Researcher: This site mixes exposed hydrophobic side chains with many arginines and some acidic groups, so a binder must cover greasy surface while accommodating the charges around it. The target is a CBS domain-containing protein from Actinopolymorpha.

Target sequence: MSARVGDRIVVRTDPHGTDRRHGTVREVLGSPDSPQYRVGWDDGHESFLYPGPDTSLVPAGQDQGAVDDSESGTPIGEHDPVERIMSYPVRTVDALDSLRTAAETLAEANVGALVVMRESTPLGIISERDIVRAVAGGGDPDEVWSADVIGVDTVWAAPTDPILHVAGLMRHASIRHVPLRAQGEVVGIVSARDILAVLYERC

Starting minibinder: SIEEELTEEEKEYIEEAIEGNIDYVGPALYIMENIKDPKKKKKLMKELLEEVDSDLELEAKVFAKIKEKLKKRR

Predicted starting complex, target first:
Amino acid sequence: MSARVGDRIVVRTDPHGTDRRHGTVREVLGSPDSPQYRVGWDDGHESFLYPGPDTSLVPAGQDQGAVDDSESGTPIGEHDPVERIMSYPVRTVDALDSLRTAAETLAEANVGALVVMRESTPLGIISERDIVRAVAGGGDPDEVWSADVIGVDTVWAAPTDPILHVAGLMRHASIRHVPLRAQGEVVGIVSARDILAVLYERC
Amino acid sequence: SIEEELTEEEKEYIEEAIEGNIDYVGPALYIMENIKDPKKKKKLMKELLEEVDSDLELEAKVFAKIKEKLKKRR
């Protein structure tokens, strides 16, 4: 089953329950046999989606989507700019916010990673895995700061970098997320899972 | 404690997370570079994606249990 620009998408966001995230297809990035989308979520966030078992489509119907070029685009590939699959806008926590605050912010925002800020300076990112690691290691979530769990050197990429280049960064640094920076600002984050989906489509 | 509420798979996930050695992209690049048969390449990449999604689902379950404990402790 495939979607068009303007169709509605619903994704289950809670592994145990009934929470849903609702969005609208902004762009079709895959092929008919391996559909991939850019989705504008109702909460204002936009991200790449490779549909899974928890994804449902609701057609927009016979609307004014008779756009001649909506289905003629080239499928996304590993040489395209990584911004095509980034999540944005980024969500942030302060360097001195606790892990508890970071965990709550991740859950509320439906994002896989946050940018850790010191004043106006981005220091790095914190993910669900980072929180799991810190708490499992015995850290007190109220006493450990967000800055204490980010890596020593954050790996950055430009939004114009090819997807394959960012894949190389992830491989070399053994990381699953890369924040994208332009003109001193973090403009988005890309995940390893999304890169793998692009590579799969390229096969 | 959190450990008492975890399944065996969730405990294994935590041990791997502490080690910090999960590499999804390396195997994907290896398959793309080294498997010549298009059908086999596609099959192996799909299997890798399914494995990644299984691992991410487990991660989400562990994170949800941590989040629930954080609410109870205040």
């Amino acid at each position: 089953m495939s979607a068009r620009v303007g169709d509605r998408i619903v994704v289950r966001t809670d592994p145990h329950g009934t929470d849903r995230r609702h969005g609208t297809v902004r762009e079709v990035l895959g092929s008919p046999d391996s559909p991939q989308y850019r989705v504008g979520w109702d909460d204002g966030h936009e991200s790449f989606l490779y549909p899974g078992p928890d994804t449902s489509l609701v057609p927009a119907g016979q609307d004014q989507g008779a756009v001649d070029d909506s289905e003629s685009g080239t499928p996304i590939g590993e040489h395209d700019p990584v911004e095509r699959i980034m999540s944005y806008p980024v969500r942030t926590v302060d360097a001195l916010d606790s892990l508890r605050t970071a965990a709550e912010t991740l859950a509320e925002a439906n994002v896989g990673a946050l940018v850790v800020m010191r004043e106006s300076t981005p220091l790095g990112i914190i993910s669900e895995r980072d929180i799991v690691r810190a708490v499992a290691g015995g850290g007190d979530p109220d006493e450990v700061w967000s800055a204490d769990v980010i890596g020593v050197d954050t790996v950055w990429a430009a939004p114009t970098d090819p997807i394959l280049h960012v894949a190389g960064l992830m491989r070399h640094a053994s990381i699953r997320h890369v924040p994208l920076r332009a003109q001193g600002e973090v403009v988005g984050i890309v995940s390893a899972r999304d890169i793998l989906a692009v590579l799969y489509e390229r096969c | 404690s959190i450990e008492e509420e975890l399944t065996e798979e969730e405990k294994e996930y935590i041990e791997e997370a502490i080690e910090g050695n999960i590499d999804y992209v390396g195997p994907a690049l290896y398959i793309m570079e080294n498997i010549k048969d298009p059908k086999k390449k596609k099959k192996l990449m799909k299997e890798l994606l399914e494995e990644v999604d299984s691992d991410l689902e487990l991660e989400a379950k562990v994170f949800a249990k941590i989040k629930e404990k954080l609410k109870k402790r205040r």

How do they meet?

Modeller: Every structure and outcome here is a computed prediction, not a laboratory measurement. The binder's long helix 3 runs across the site, with helices 1 and 2 adding contacts. Residues numbered 100 and above are the target's, and lower numbers are the binder's unless I say otherwise.

Researcher: The first step combines A28L, K41R and K46E. In helix 2, A28 rests on target L196, while K41 and K46 in helix 3 meet C203 and Y200. What happens?

Modeller: The set is predicted to impair binding severely, so the starting design remains the current lead. The variant cannot be placed reliably. Crowding by leucine or the charge reversal could be responsible, but neither is isolated.

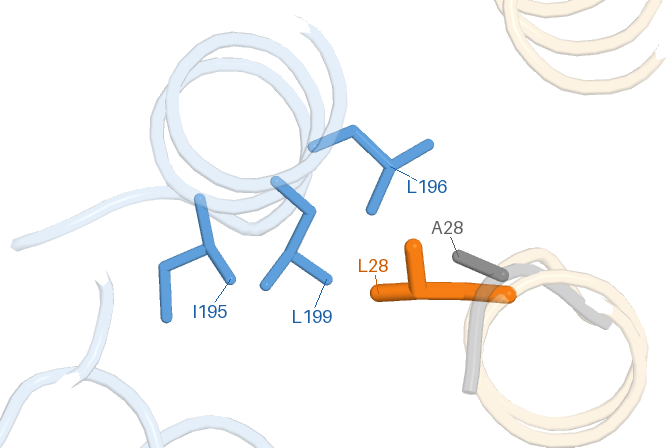
A28L is overlaid on the earlier pose near target I195, L196 and L199, with the old side chain gray, the new one orange and target residues blue. Each close-up shows one of several predicted models, with close polar atoms joined by dashes; some don't hold up in repeat predictions, and the text doesn't count them.

Researcher: What about L56F, where the helix 3 leucine lies against target R193?

Modeller: It is predicted to impair binding greatly and is dropped. Phenylalanine touches both R193 and R176, while binder K61 leaves target P15 and binder R73 nears the similarly charged R100. The ring may be too bulky, shifting the helix.

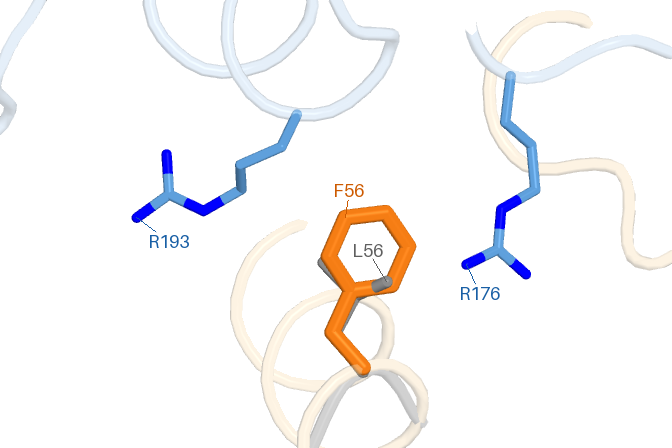
L56F is shown with target R176 and R193.

Researcher: Next come I18F and F63W. I18 in helix 1 touches target A136, and F63 in helix 3 sits among A103, L106, E128, I131 and V132.

Modeller: Predicted binding is about the same, and neither edit is kept. F18 moves onto R133, and W63 gives up V132 but hydrogen-bonds to E128. The pocket seems to tolerate a larger aromatic, though the edits could offset each other.

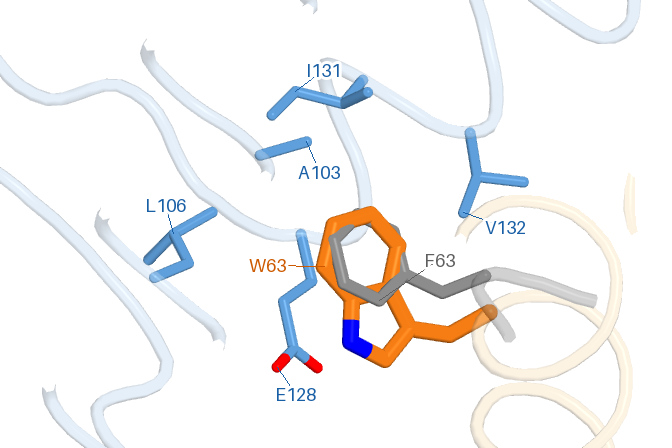
F63W is shown among target A103, L106, E128, I131 and V132.

Researcher: And K42F with K46I? Both helix 3 lysines lie on target Y200, and K42 also touches C203 and hydrogen-bonds to its backbone.

Modeller: Together they are predicted to impair binding sharply, and are discarded. No dependable pose emerges. Lysine offers a greasy stem and a charged tip, so purely hydrophobic replacements may supply only part of what this patch needs.

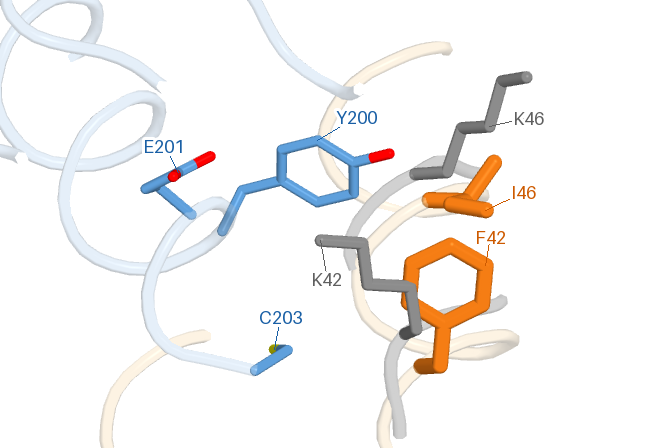
K42F and K46I are shown with target Y200, E201 and C203.

Researcher: How does K42E fare alone, starting from those same contacts with Y200 and C203?

Modeller: This edit is predicted to impair binding, so lysine stays. Glutamate only grazes those residues and cannot donate the backbone hydrogen bond. Nearby target E201 probably also disfavors a negative charge.

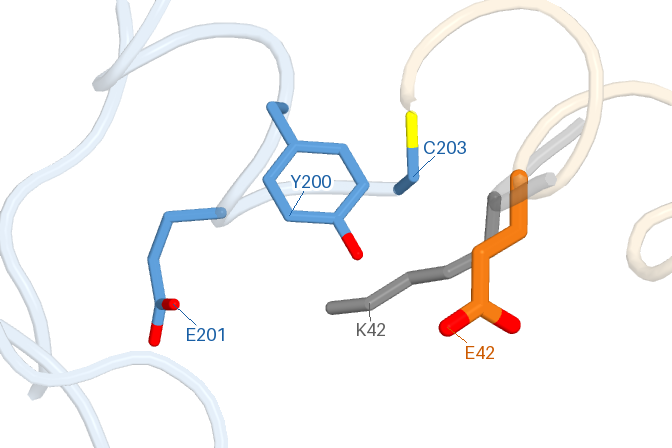
K42E is shown beside target Y200, E201 and C203.

Researcher: The next step pairs E59Q and K71R in helix 3. E59 lies on target R129 and forms a salt bridge with R176, close to acidic E128. K71 just brushes R100.

Modeller: The pair is predicted to improve binding and becomes the current lead. Q59 hydrogen-bonds to E128 and stays on R129, while R176 gains binder Y24 and D55 as partners. R71 still hardly reaches R100. Relief of repulsion at position 59 is the likelier explanation, but the edits are not separated.

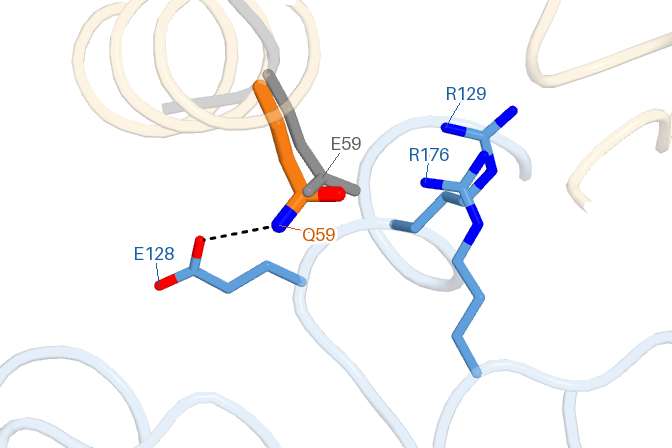
E59Q is shown with target E128, R129 and R176.

Researcher: What of V25M? This helix 2 valine contacts target A167, M170 and A192.

Modeller: Methionine is predicted to improve binding, and it is carried forward. It keeps those contacts and extends to R171 and I195, suggesting that a longer, flexible chain fills the hollow better. Binder A28 loses L196, while K42 gains a hydrogen bond to the Y200 backbone and a salt bridge with E201.

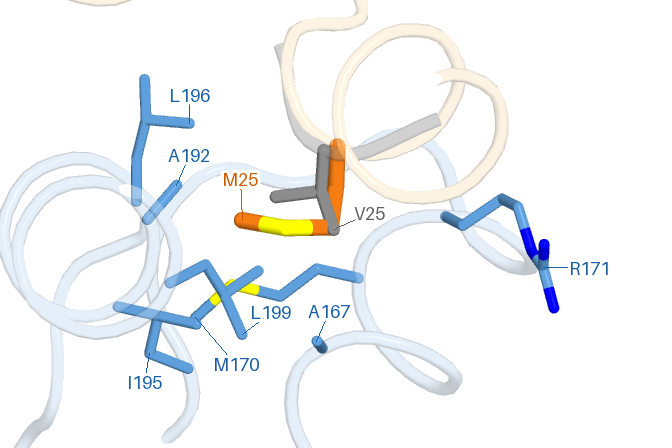
V25M is shown among target A167, M170, R171, A192 and I195.

Researcher: Now take Y13F, I14V and D23S. In helix 1, Y13 hydrogen-bonds to target R129 and touches V132, and I14 meets A136. In the following loop, D23 skims R171.

Modeller: This combination is predicted to improve binding, and all three join the current lead. F13 rests on R129, V14 keeps A136, and S23 touches S174 and hydrogen-bonds to the M170 backbone. Binder Y24 and Q59 gain hydrogen bonds to R129, as Y24 and D55 lose their polar links to R176. A better-seated loop may help, though no single edit can take the credit.

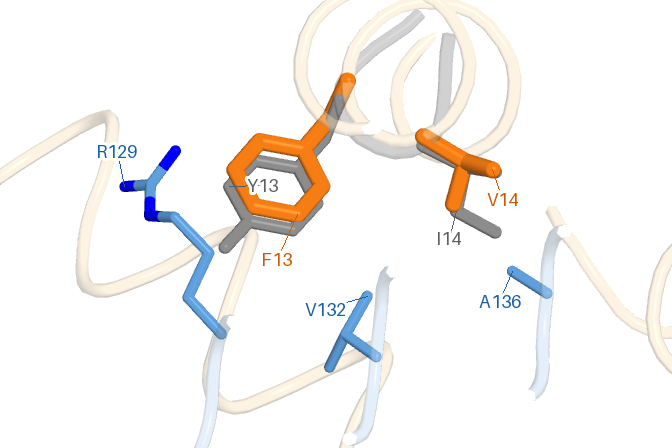
Y13F and I14V are shown with target R129, V132 and A136.

Researcher: D55 in helix 3 now forms a salt bridge with target R129. What does D55E do?

Modeller: It leaves predicted binding essentially unchanged, so aspartate stays. Glutamate reaches both R129 and R176, but binder F13, Y24 and Q59 lose interactions with R129, which may cancel the gain.

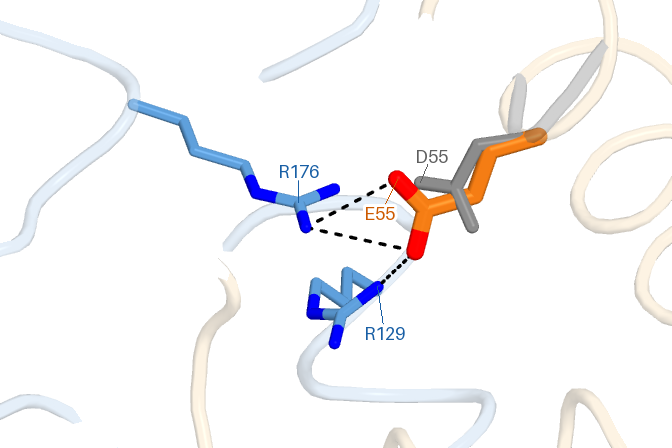
D55E is shown with target R129 and R176.

Researcher: Suppose D55E comes with K67L and R73S, also in helix 3. D55 pairs with target R129, K67 touches A107, and R73 forms salt bridges with D140 and D142 near R100.

Modeller: The predictions show little difference, and the current lead stands. E55 makes the same trade, L67 adds A103, and S73 hydrogen-bonds to R100. Serine removes a repulsion but also the salt bridges, plausibly an even exchange.

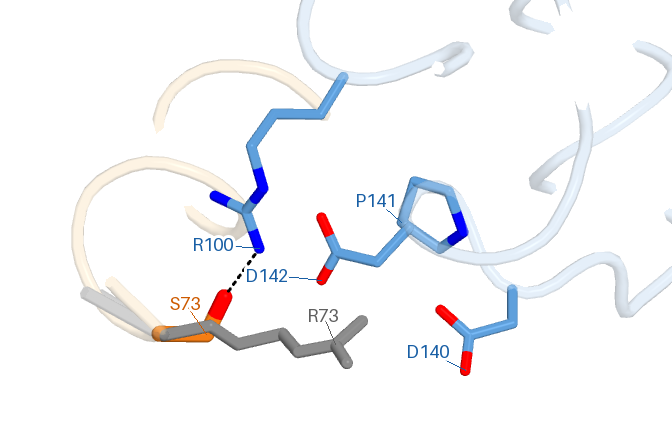
R73S is shown with target R100, D140, P141 and D142.

Researcher: And I22R with R73S? Loop residue I22 hydrogen-bonds through its backbone to target R176, and R73 has those same charged neighbors.

Modeller: Binding is expected to stay level, and neither is adopted. R22 keeps the backbone bond, which presumably depends little on the side chain, and S73 again bonds to R100.

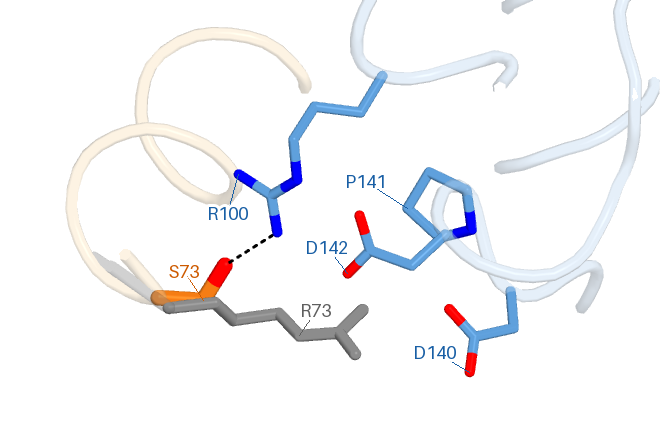
R73S is shown near target R100, D140 and D142.

Researcher: What about F63H, in the pocket formed by target A103, L106, E128, I131 and V132?

Modeller: Histidine is predicted to impair binding heavily, so phenylalanine remains. The new ring loses L106 and V132. Since the tryptophan variant holds level, this pocket probably needs a large hydrophobic ring, and histidine is too small and polar.

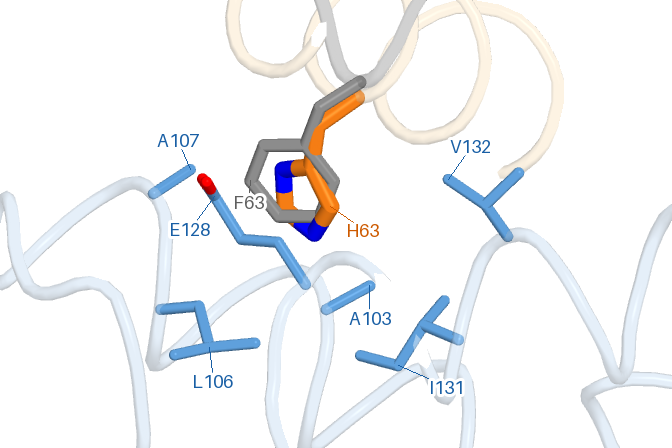
F63H is shown among target A103, L106, E128, I131 and V132.

Researcher: Next is L70I. Late in helix 3, L70 lies against target R100 and P141, with its backbone hydrogen-bonded to R100.

Modeller: No real change in binding is predicted, and leucine is retained. Isoleucine makes the same contacts, so either shape appears to fit.

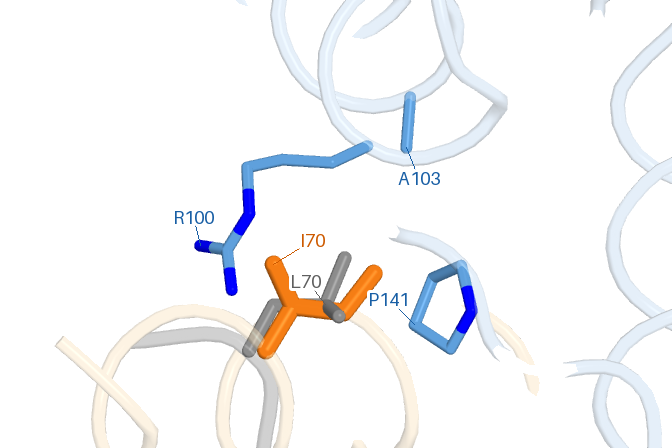
L70I is shown with target R100, A103 and P141.

Researcher: E57K reverses a helix 3 charge that has no lasting contact with the target. What follows?

Modeller: Modelled binding hardly moves, and the edit is left out. K57 also finds no steady partner, which likely explains the tolerance, although binder R73 loses its bridge to D142.

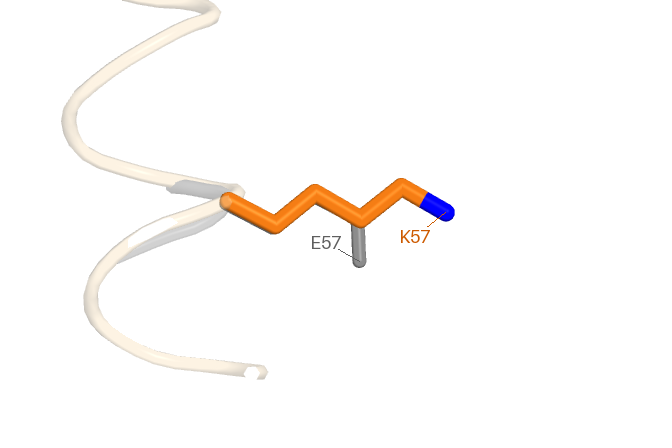
E57K is shown with no target residue close enough to draw.

Researcher: How about S23N with L70I? Loop residue S23 meets target S174 and the M170 backbone, and L70 sits on R100 and P141.

Modeller: The pair is predicted to be neutral and is not kept. N23 hydrogen-bonds to S174 and the R171 backbone, apparently an equivalent anchor, while I70 preserves leucine's contacts.

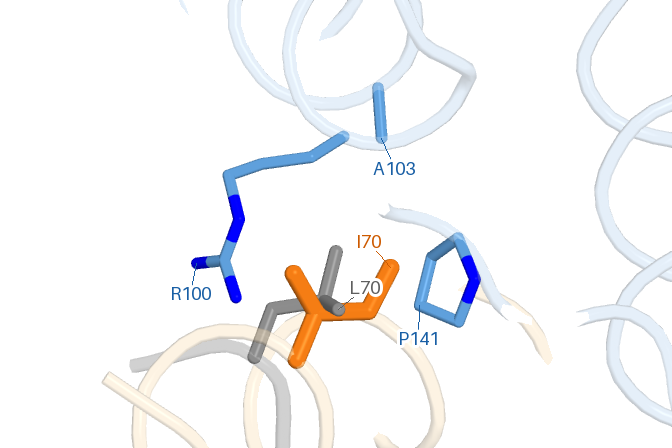
L70I is shown beside target R100, A103 and P141.

Researcher: And I2F, near the binder's amino terminus, where isoleucine scarcely reaches target A136?

Modeller: Predicted binding is much as before, so the current lead holds. F2 and binder I18 settle on A136, and K42 gains a bond to the C203 backbone. The contacts do not explain why this brings no benefit.

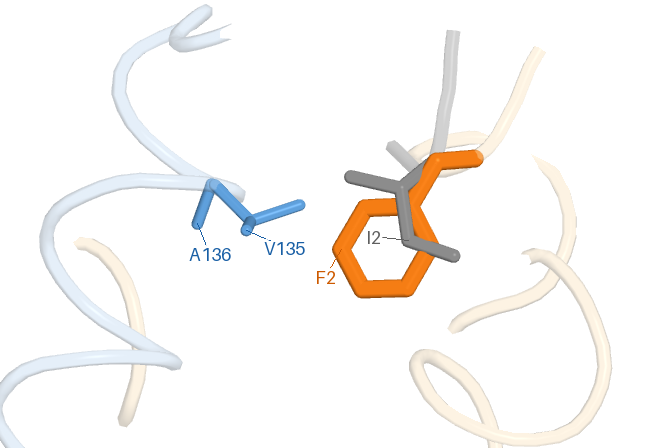
I2F is shown with target V135 and A136.

Researcher: Which design is best overall?

Modeller: It is the one carrying Y13F, I14V, D23S, V25M, E59Q and K71R. Together these are predicted to improve binding greatly over the start, with a confidently modelled interface.

Final sequence: SIEEELTEEEKEFVEEAIEGNISYMGPALYIMENIKDPKKKKKLMKELLEEVDSDLELQAKVFAKIKEKLRKRR

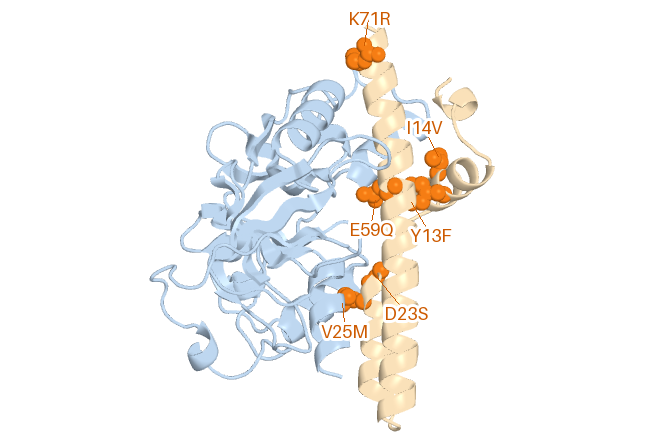
The final complex is shown with the target pale blue, the binder pale orange and side chains that differ from the start as orange spheres.

Researcher: So what does this target want from a binder?

Modeller: The predictions favor hydrophobic anchors sized to their sites: a large aromatic at binder position 63, methionine at 25 reaching target I195, and leucine at 56 against R193. Binder M45, L49, V62 and I66 add hydrophobic contact and D53 pairs with R193, though no step probes them.

Around these, they favor lysine at 42 by the target's carboxyl end. On evidence from combined edits, they also favor a neutral hydrogen-bonding side chain at 59 beside E128 and a small, uncharged polar one at 23. They disfavor histidine at 63, phenylalanine at 56, glutamate at 42 and both combinations that replace lysines near Y200 and C203. Extra contacts at the rim, or one polar link traded for another, bring little predicted gain.